The binder covers a mixed surface of bacterial levodione reductase, where loops and helices present acidic side chains alongside a phenylalanine and a run of methionines, valines and leucines. The binder is a 120-residue nanobody, numbered sequentially along its chain rather than by an antibody scheme. None of these designs has been made or assayed, so every structure and outcome is a prediction.

Target sequence: MKIDFTGKVALITGAGSGMGLATAEAFLDAGASVVLSGNNYESIKEQADRLSAKGKTLALKCDVSNEQEVKALIENTVKEFGRIDAAYNNAGIMPPFAEIAEADTEDFISVHDVNLKGVWLCVKYQVQQMLKQGSGTIVNCASMGAIDGVAGRTIYCSTKHGVVGITKSAALEYASKGIRINAVCPGVIDTPMVSTMLTGEADVLNALINQVPIKRLGRADEIAQAVLWLSSEASSFVVGHSLVVDGGITIQ

Starting binder: QVQLVESGGALVQPGGSLRLSCAASGRTSNIYGTRWYRQAPGKEREWVAYINSRSTSILYEDSVKGRFTISRDDARNTVYLQMNSLKPEDTAVYYCAAEVDYGYYSVTYWGQGTQVTVSS

Backbone model:
Amino acid sequence: MKIDFTGKVALITGAGSGMGLATAEAFLDAGASVVLSGNNYESIKEQADRLSAKGKTLALKCDVSNEQEVKALIENTVKEFGRIDAAYNNAGIMPPFAEIAEADTEDFISVHDVNLKGVWLCVKYQVQQMLKQGSGTIVNCASMGAIDGVAGRTIYCSTKHGVVGITKSAALEYASKGIRINAVCPGVIDTPMVSTMLTGEADVLNALINQVPIKRLGRADEIAQAVLWLSSEASSFVVGHSLVVDGGITIQ
Amino acid sequence: QVQLVESGGALVQPGGSLRLSCAASGRTSNIYGTRWYRQAPGKEREWVAYINSRSTSILYEDSVKGRFTISRDDARNTVYLQMNSLKPEDTAVYYCAAEVDYGYYSVTYWGQGTQVTVSS
């Protein structure tokens, strides 16, 4: 069965690169109109223009940690397209590696503002709009770090565990009102950030790959397909779920 | 890969000062923290000081607090340990270690060490 979003509107945060961009492209390939949102307007505008060959696109600047910008993001999406049918809350940052005794409190604050408060704000305003529609789906980007602990990542993992908490609680509130809310938990995905860190580091890359049972990094489009499924009628009985897409890394 | 070279170790009298250098080369852009360790003869290696890549988190072992200062020069990819009011118990081989961030994975690289001797 093909997943069809013809006539639907998809809103994606963190859409300038990586999994967010791949998901924007996948929604367009499925027939949706797509709002690409990101903190760097020029980057997301460039991608929205390139992808406009596939369907209707709109680039909107939004710092998800800023409530007024999130509110405006929803308002401007509705102004342009009249509705929001699917949302993928993908914006996130990762602080430098640090053991908790040595971690910088400013990193805690900034990462929680984006990864946790930002998701909470996006869900809040997306649900407000979807209640007016009587329908909608939201997928939050969590992480394997929402399932397992990762040494040196207390700040990042606390936000991603919190995203799962937001997902479950909000899902319970609105399931009976036609709104489904789920999370995706990616493993180690081959993105520009990862490839830049590992260029010329074959030993480190091999050590990382060996930790993953499938013996490769995930592709951004593999996450995108999971998001499309969770956003579609094919998953109509899936509510408050954290779907792990990690090549087996967390079940060991 | 990251390579570290310590320098500045010397023989010095009690109460004296030394500055140790830890010069990093290779792929230094992902270093997120640098530590100094020391190992006296017959003893376990012990942590001395820590500085993160932005100099916003700086920590010292209690016995060196107030006497030692860790700092960094980004232009030279070098971390320093300024050691003042040196005591005979500071005698050790001093090692630097750089911690490199590869995302969900980190690697620690070690230097070969530099000898500090405090004696009259």

At the start, the binder's CDR2 lies against the target's acidic E102, D104 and D107. CDR3 spreads across target F97, M144, V188, L198 and V204, while CDR1 reaches target F97, E102 and E201. Each trial edits the template, meaning the best design so far, and every edit names a binder position.

## Trial 1: L59K

Swap in L59K and the nanobody ends up a weaker predicted binder. In the template, L59 of CDR2 rests against target E102. A lysine beside a glutamate might seem a natural match, but the variant cannot be placed on the target with confidence. Leucine's packing may be worth more here than a flexible charge, and L59 stays.

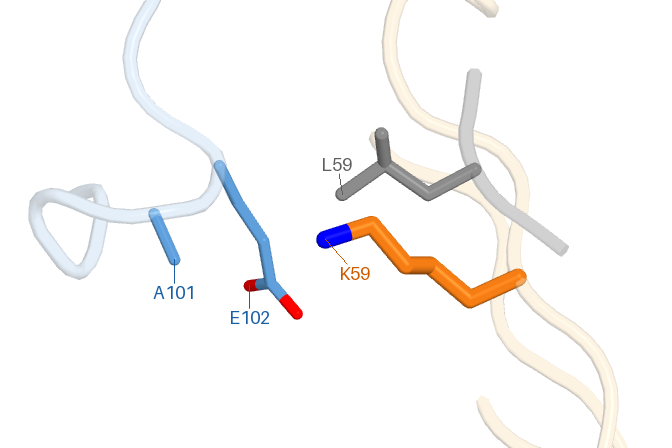
L59K beside target A101 and E102, with the old side chain in gray, the new one in orange and target residues in blue. The close-ups each come from a single predicted structure, whose polar contacts are dashed; a bond that most other predictions lack is treated as absent in the text.

## Trial 2: R35T+Y105G

Against the template, R35T+Y105G is predicted to leave a far poorer binder. R35 in CDR1 forms a salt bridge with target E102, and Y105 in CDR3 leans on target V204. Threonine has no charge to offer and glycine no side chain, and the variant has no reliable modelled pose. Either loss could be responsible, and neither edit is kept.

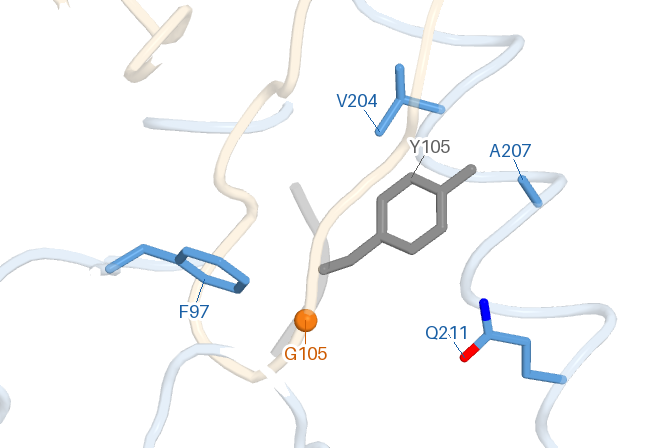
Y105G with target F97, V204, A207 and Q211.

## Trial 3: Y102R+S106I

Y102R+S106I is worth a look, because it sharply impairs predicted binding. Both positions lie in CDR3: Y102 lies against target L198, E201 and V204 and hydrogen-bonds to E201, while S106 touches target F97. How the variant would sit is uncertain. Arginine may be a poor substitute for the ring, or isoleucine may crowd F97, but the pair cannot separate these ideas. The template stands.

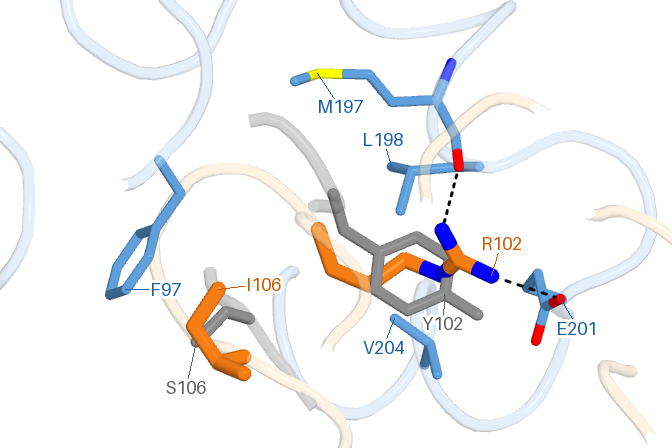
Y102R+S106I among target F97, M197, L198, E201 and V204.

## Trial 4: R27S+Y102D

Swap in R27S+Y102D and modelled binding ends up much weaker. R27 in CDR1 pairs with target E201 and hydrogen-bonds to the backbone of target T199, and binder Y102 also engages E201. The edits remove a positive charge and put a negative one near that glutamate. Repulsion and lost packing are plausible causes, though no dependable pose is available to check them. Both edits are dropped.

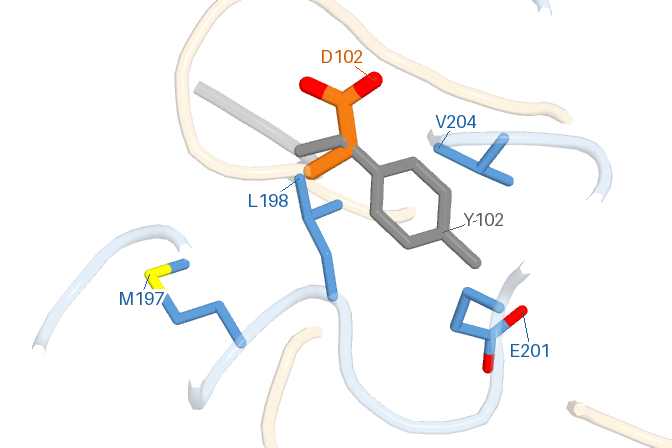
Y102D with target M197, L198, E201 and V204.

## Trial 5: R54N+Y109F

Compared with the template, R54N+Y109F is predicted to give a much poorer binder. R54 in CDR2 forms salt bridges with target D104 and D107, whereas Y109 in CDR3 only grazes target V204. The variant's placement is unresolved. Losing the charge that faces the aspartates seems the likelier cause, but neither edit is tried alone, and neither carries forward.

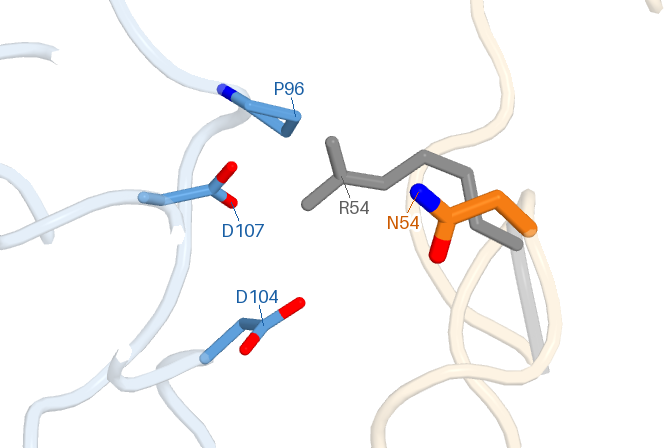
R54N near target P96, D104 and D107.

## Trial 6: R54K

R54K is instructive, because it leaves predicted binding about where it was. The lysine keeps the salt bridge to target D107 and gives up the one to target D104. This suggests that a positive charge at this CDR2 position matters more than arginine's broad, forked tip. With no clear gain, the template keeps R54.

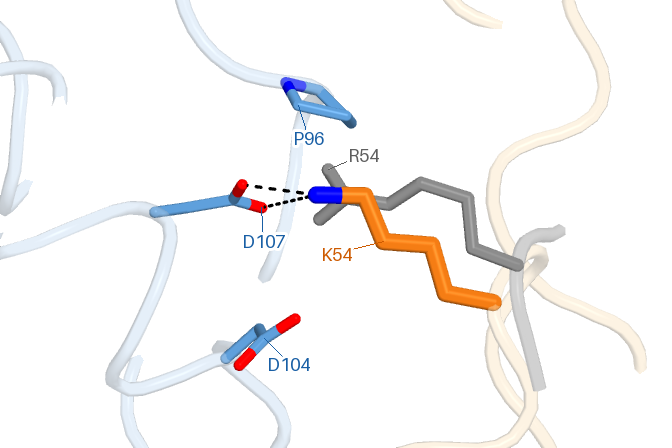
R54K near target P96, D104 and D107.

## Trial 7: Y104L

Swap in Y104L and the design is expected to bind much like the template. Y104 in CDR3 nestles against target M144 and V188. Leucine keeps those contacts and adds target L208, while elsewhere binder R27 loses its salt bridge to target E201. This nonpolar patch apparently accepts an aliphatic side chain in place of a ring. The template is unchanged.

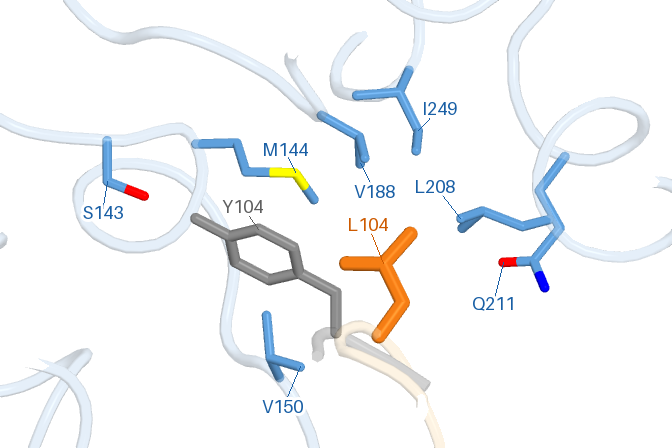
Y104L among target residues including M144, V188 and L208.

## Trial 8: N30S+Y104F

Against the template, N30S+Y104F is predicted to leave binding essentially unchanged. N30 in CDR1 only brushes target M197, and serine makes no lasting contact. In CDR3, phenylalanine stays on target V188 but loses target M144. Unless the effects cancel, neither the asparagine's amide nor the tyrosine's hydroxyl seems to contribute much. The edits are not retained.

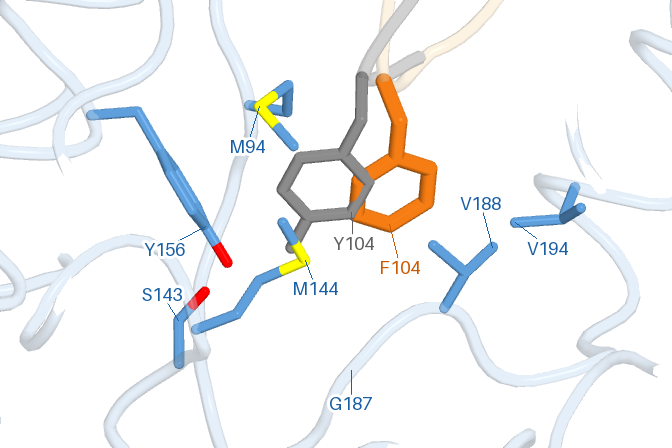
Y104F with target residues including M144, V188 and V194.

## Trial 9: R54K+Y104F

R54K+Y104F deserves a look, because it hardly moves computed binding. Lysine again pairs only with target D107. The phenylalanine now trades target M144 and V188 for target M94, V150 and Y156, which hints that this region offers a hydrophobic ring more than one resting place. The starting design remains the template.

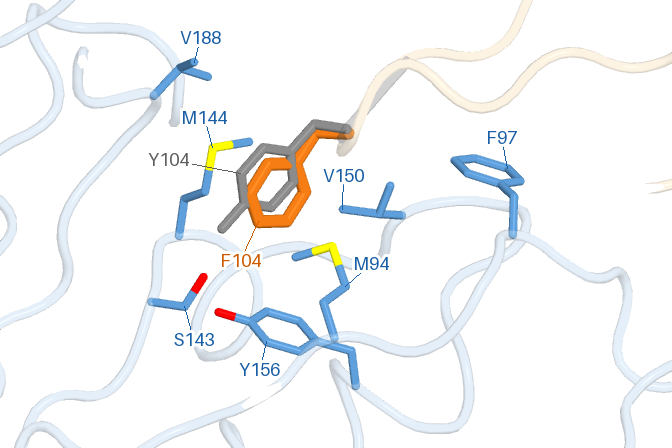
Y104F with target residues including M94, M144, V150, Y156 and V188.

## Trial 10: Y105I

Swap in Y105I and the nanobody ends up a stronger predicted binder. The CDR3 tyrosine presses on target V204, whereas isoleucine only skims target F97, V204, A207, L208 and Q211. Its neighbours change too: binder Y104 gains target V194 and loses M144, and binder V107 comes to rest on target V204.

The isoleucine's own light contacts hardly explain the gain. A smaller, still hydrophobic side chain may let the loop settle better on this largely nonpolar surface. Y105I enters the template.

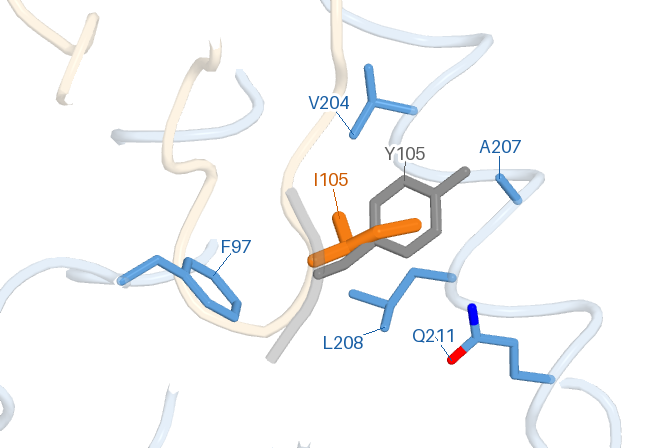
Y105I among target F97, V204, A207, L208 and Q211.

## Trial 11: R54K

Against the new template, R54K is predicted to leave binding about the same. This time lysine bridges to both target D104 and D107, just as arginine does. The outcome is similar whether or not it reaches D104, which supports the idea that charge is the main requirement. R54 stays.

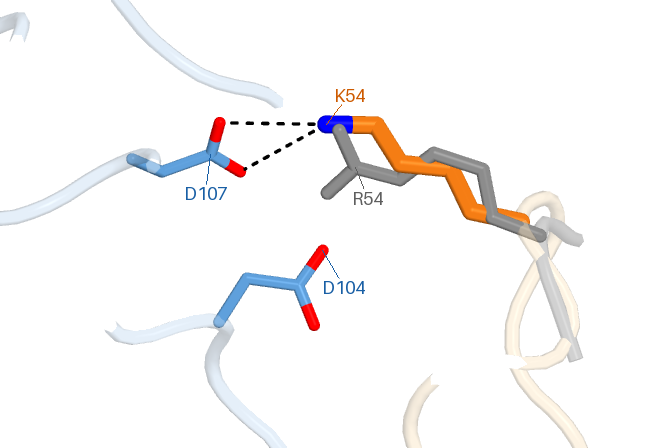
R54K with target D104 and D107.

## Trial 12: N30L

N30L is worth a look, because it improves predicted binding. In the current template, this CDR1 asparagine has no consistent partner on the target. Leucine settles against target M197, and binder Y104 regains target M144. Methionine's flexible, nonpolar side chain suits leucine better than it suits a polar amide, so added hydrophobic burial is a reasonable explanation. N30L joins Y105I in the template.

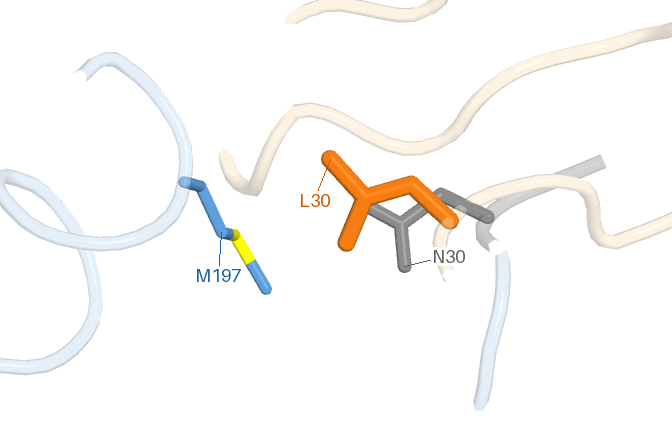
N30L beside target M197.

## Trial 13: E99G+S106A

Swap in E99G+S106A and modelled binding ends up stronger. Both edits are in CDR3. Binder position 99 has no steady contact with the target as either glutamate or glycine, and alanine at 106 touches target F97 as serine does. Elsewhere, binder Y32 loses a contact with target P96, and binder V107 leaves target V204.

These contacts do not account for the gain. Binder E99 lies near target E102 in the starting design, so removing its charge may ease repulsion, or alanine may suit the phenyl ring better than polar serine. Neither edit can take the credit alone, and both carry forward.

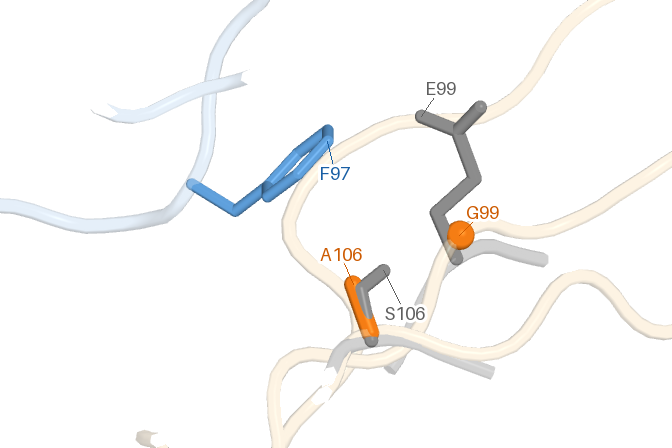
E99G+S106A with target F97.

## Trial 14: Y32M

Against the template, Y32M is predicted to leave a poorer binder. Y32 in CDR1 lies against target F97, and so does methionine, so the contact partners alone do not explain the drop. A flat, rigid ring may fit the phenylalanine better than a flexible chain can. The template keeps Y32.

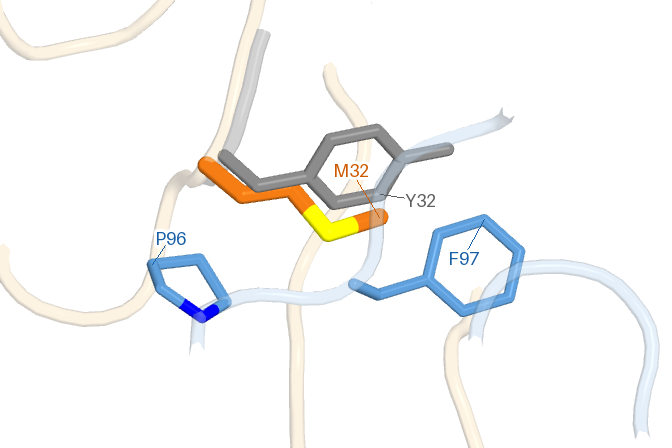
Y32M beside target P96 and F97.

## Trial 15: Y102K

Y102K merits attention, because it greatly impairs predicted binding. Lysine still touches target E201 and V204, and it replaces the tyrosine's hydrogen bond to E201 with a salt bridge. However, it loses target L198. Binder R27 also loses a hydrogen bond to the backbone of target M197, and binder Y104 comes off target M144.

The new charge pair apparently cannot make up for a ring that combines broad packing with a hydrogen bond. That reading also fits the paired edits containing Y102R and Y102D. Y102 stays.

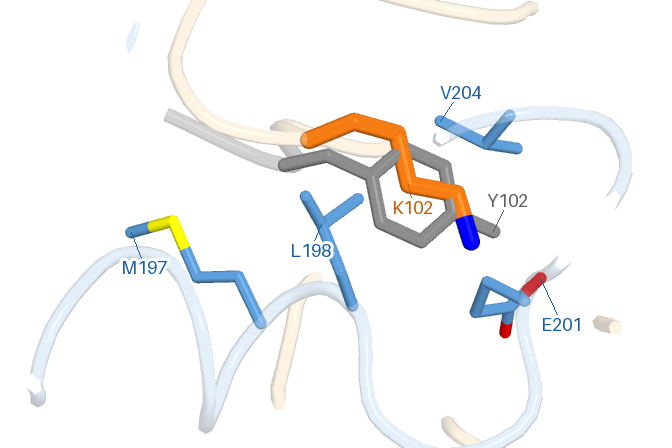
Y102K with target M197, L198, E201 and V204.

## Trial 16: Y32L

Swap in Y32L and the nanobody ends up a far weaker predicted binder. Leucine keeps the contact with target F97 and even adds target P96, while binder Y104 loses target M144. That loss is unlikely to be the whole cause, since it also accompanies Y105I. Together with Y32M, the result suggests that this position needs tyrosine's aromatic shape or its hydroxyl, beyond simple hydrophobicity. The edit is dropped.

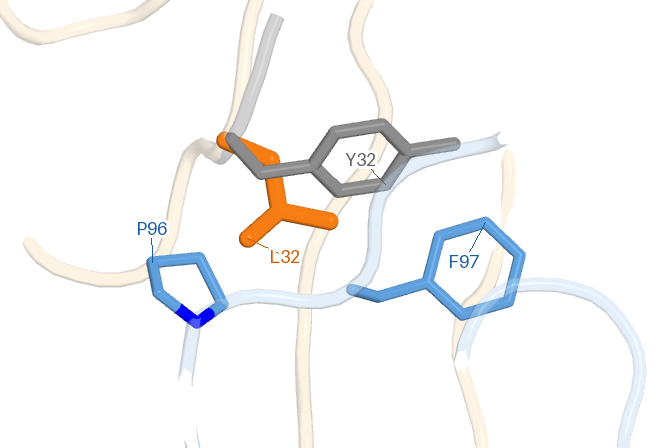
Y32L beside target P96 and F97.

## What this target wants

The best design carries N30L+E99G+Y105I+S106A. It is predicted to bind far better than the start, and its interface is modelled with confidence.

Final binder: QVQLVESGGALVQPGGSLRLSCAASGRTSLIYGTRWYRQAPGKEREWVAYINSRSTSILYEDSVKGRFTISRDDARNTVYLQMNSLKPEDTAVYYCAAGVDYGYIAVTYWGQGTQVTVSS

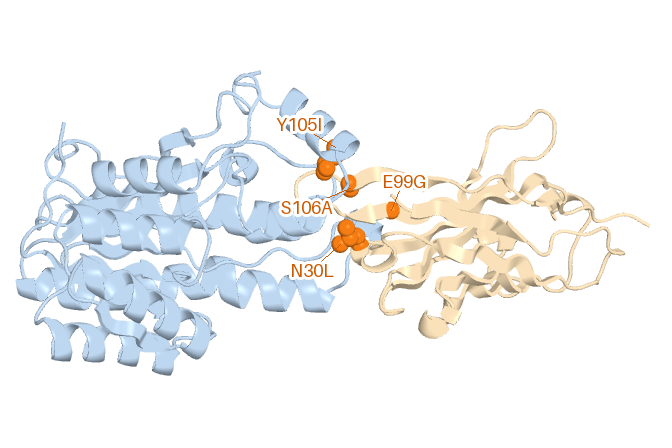
The whole final complex, with the target in pale blue, the binder in pale orange and the side chains that differ from the start as orange spheres.

The predictions favor tyrosine at binder positions 32 and 102, the first against target F97 and the second across target L198, E201 and V204. They also favor a positive charge at binder position 54, where arginine and lysine serve about equally opposite target D104 and D107. Binder R27 and R35 pair with target E201 and E102 and look worth keeping, although each is only replaced alongside another edit.

On the nonpolar surface, the predictions favor leucine at binder position 30, against target M197, and isoleucine over tyrosine at binder position 105. Binder position 104 is more permissive, accepting tyrosine, phenylalanine or leucine. Glycine at binder position 99 and alanine at 106 are favored as a pair.

The edits to avoid, by these predictions, are aliphatic replacements for binder Y32 and charged replacements for binder L59 or Y102. Even next to a target glutamate, a side chain that already packs well is expected to serve better than a new lysine.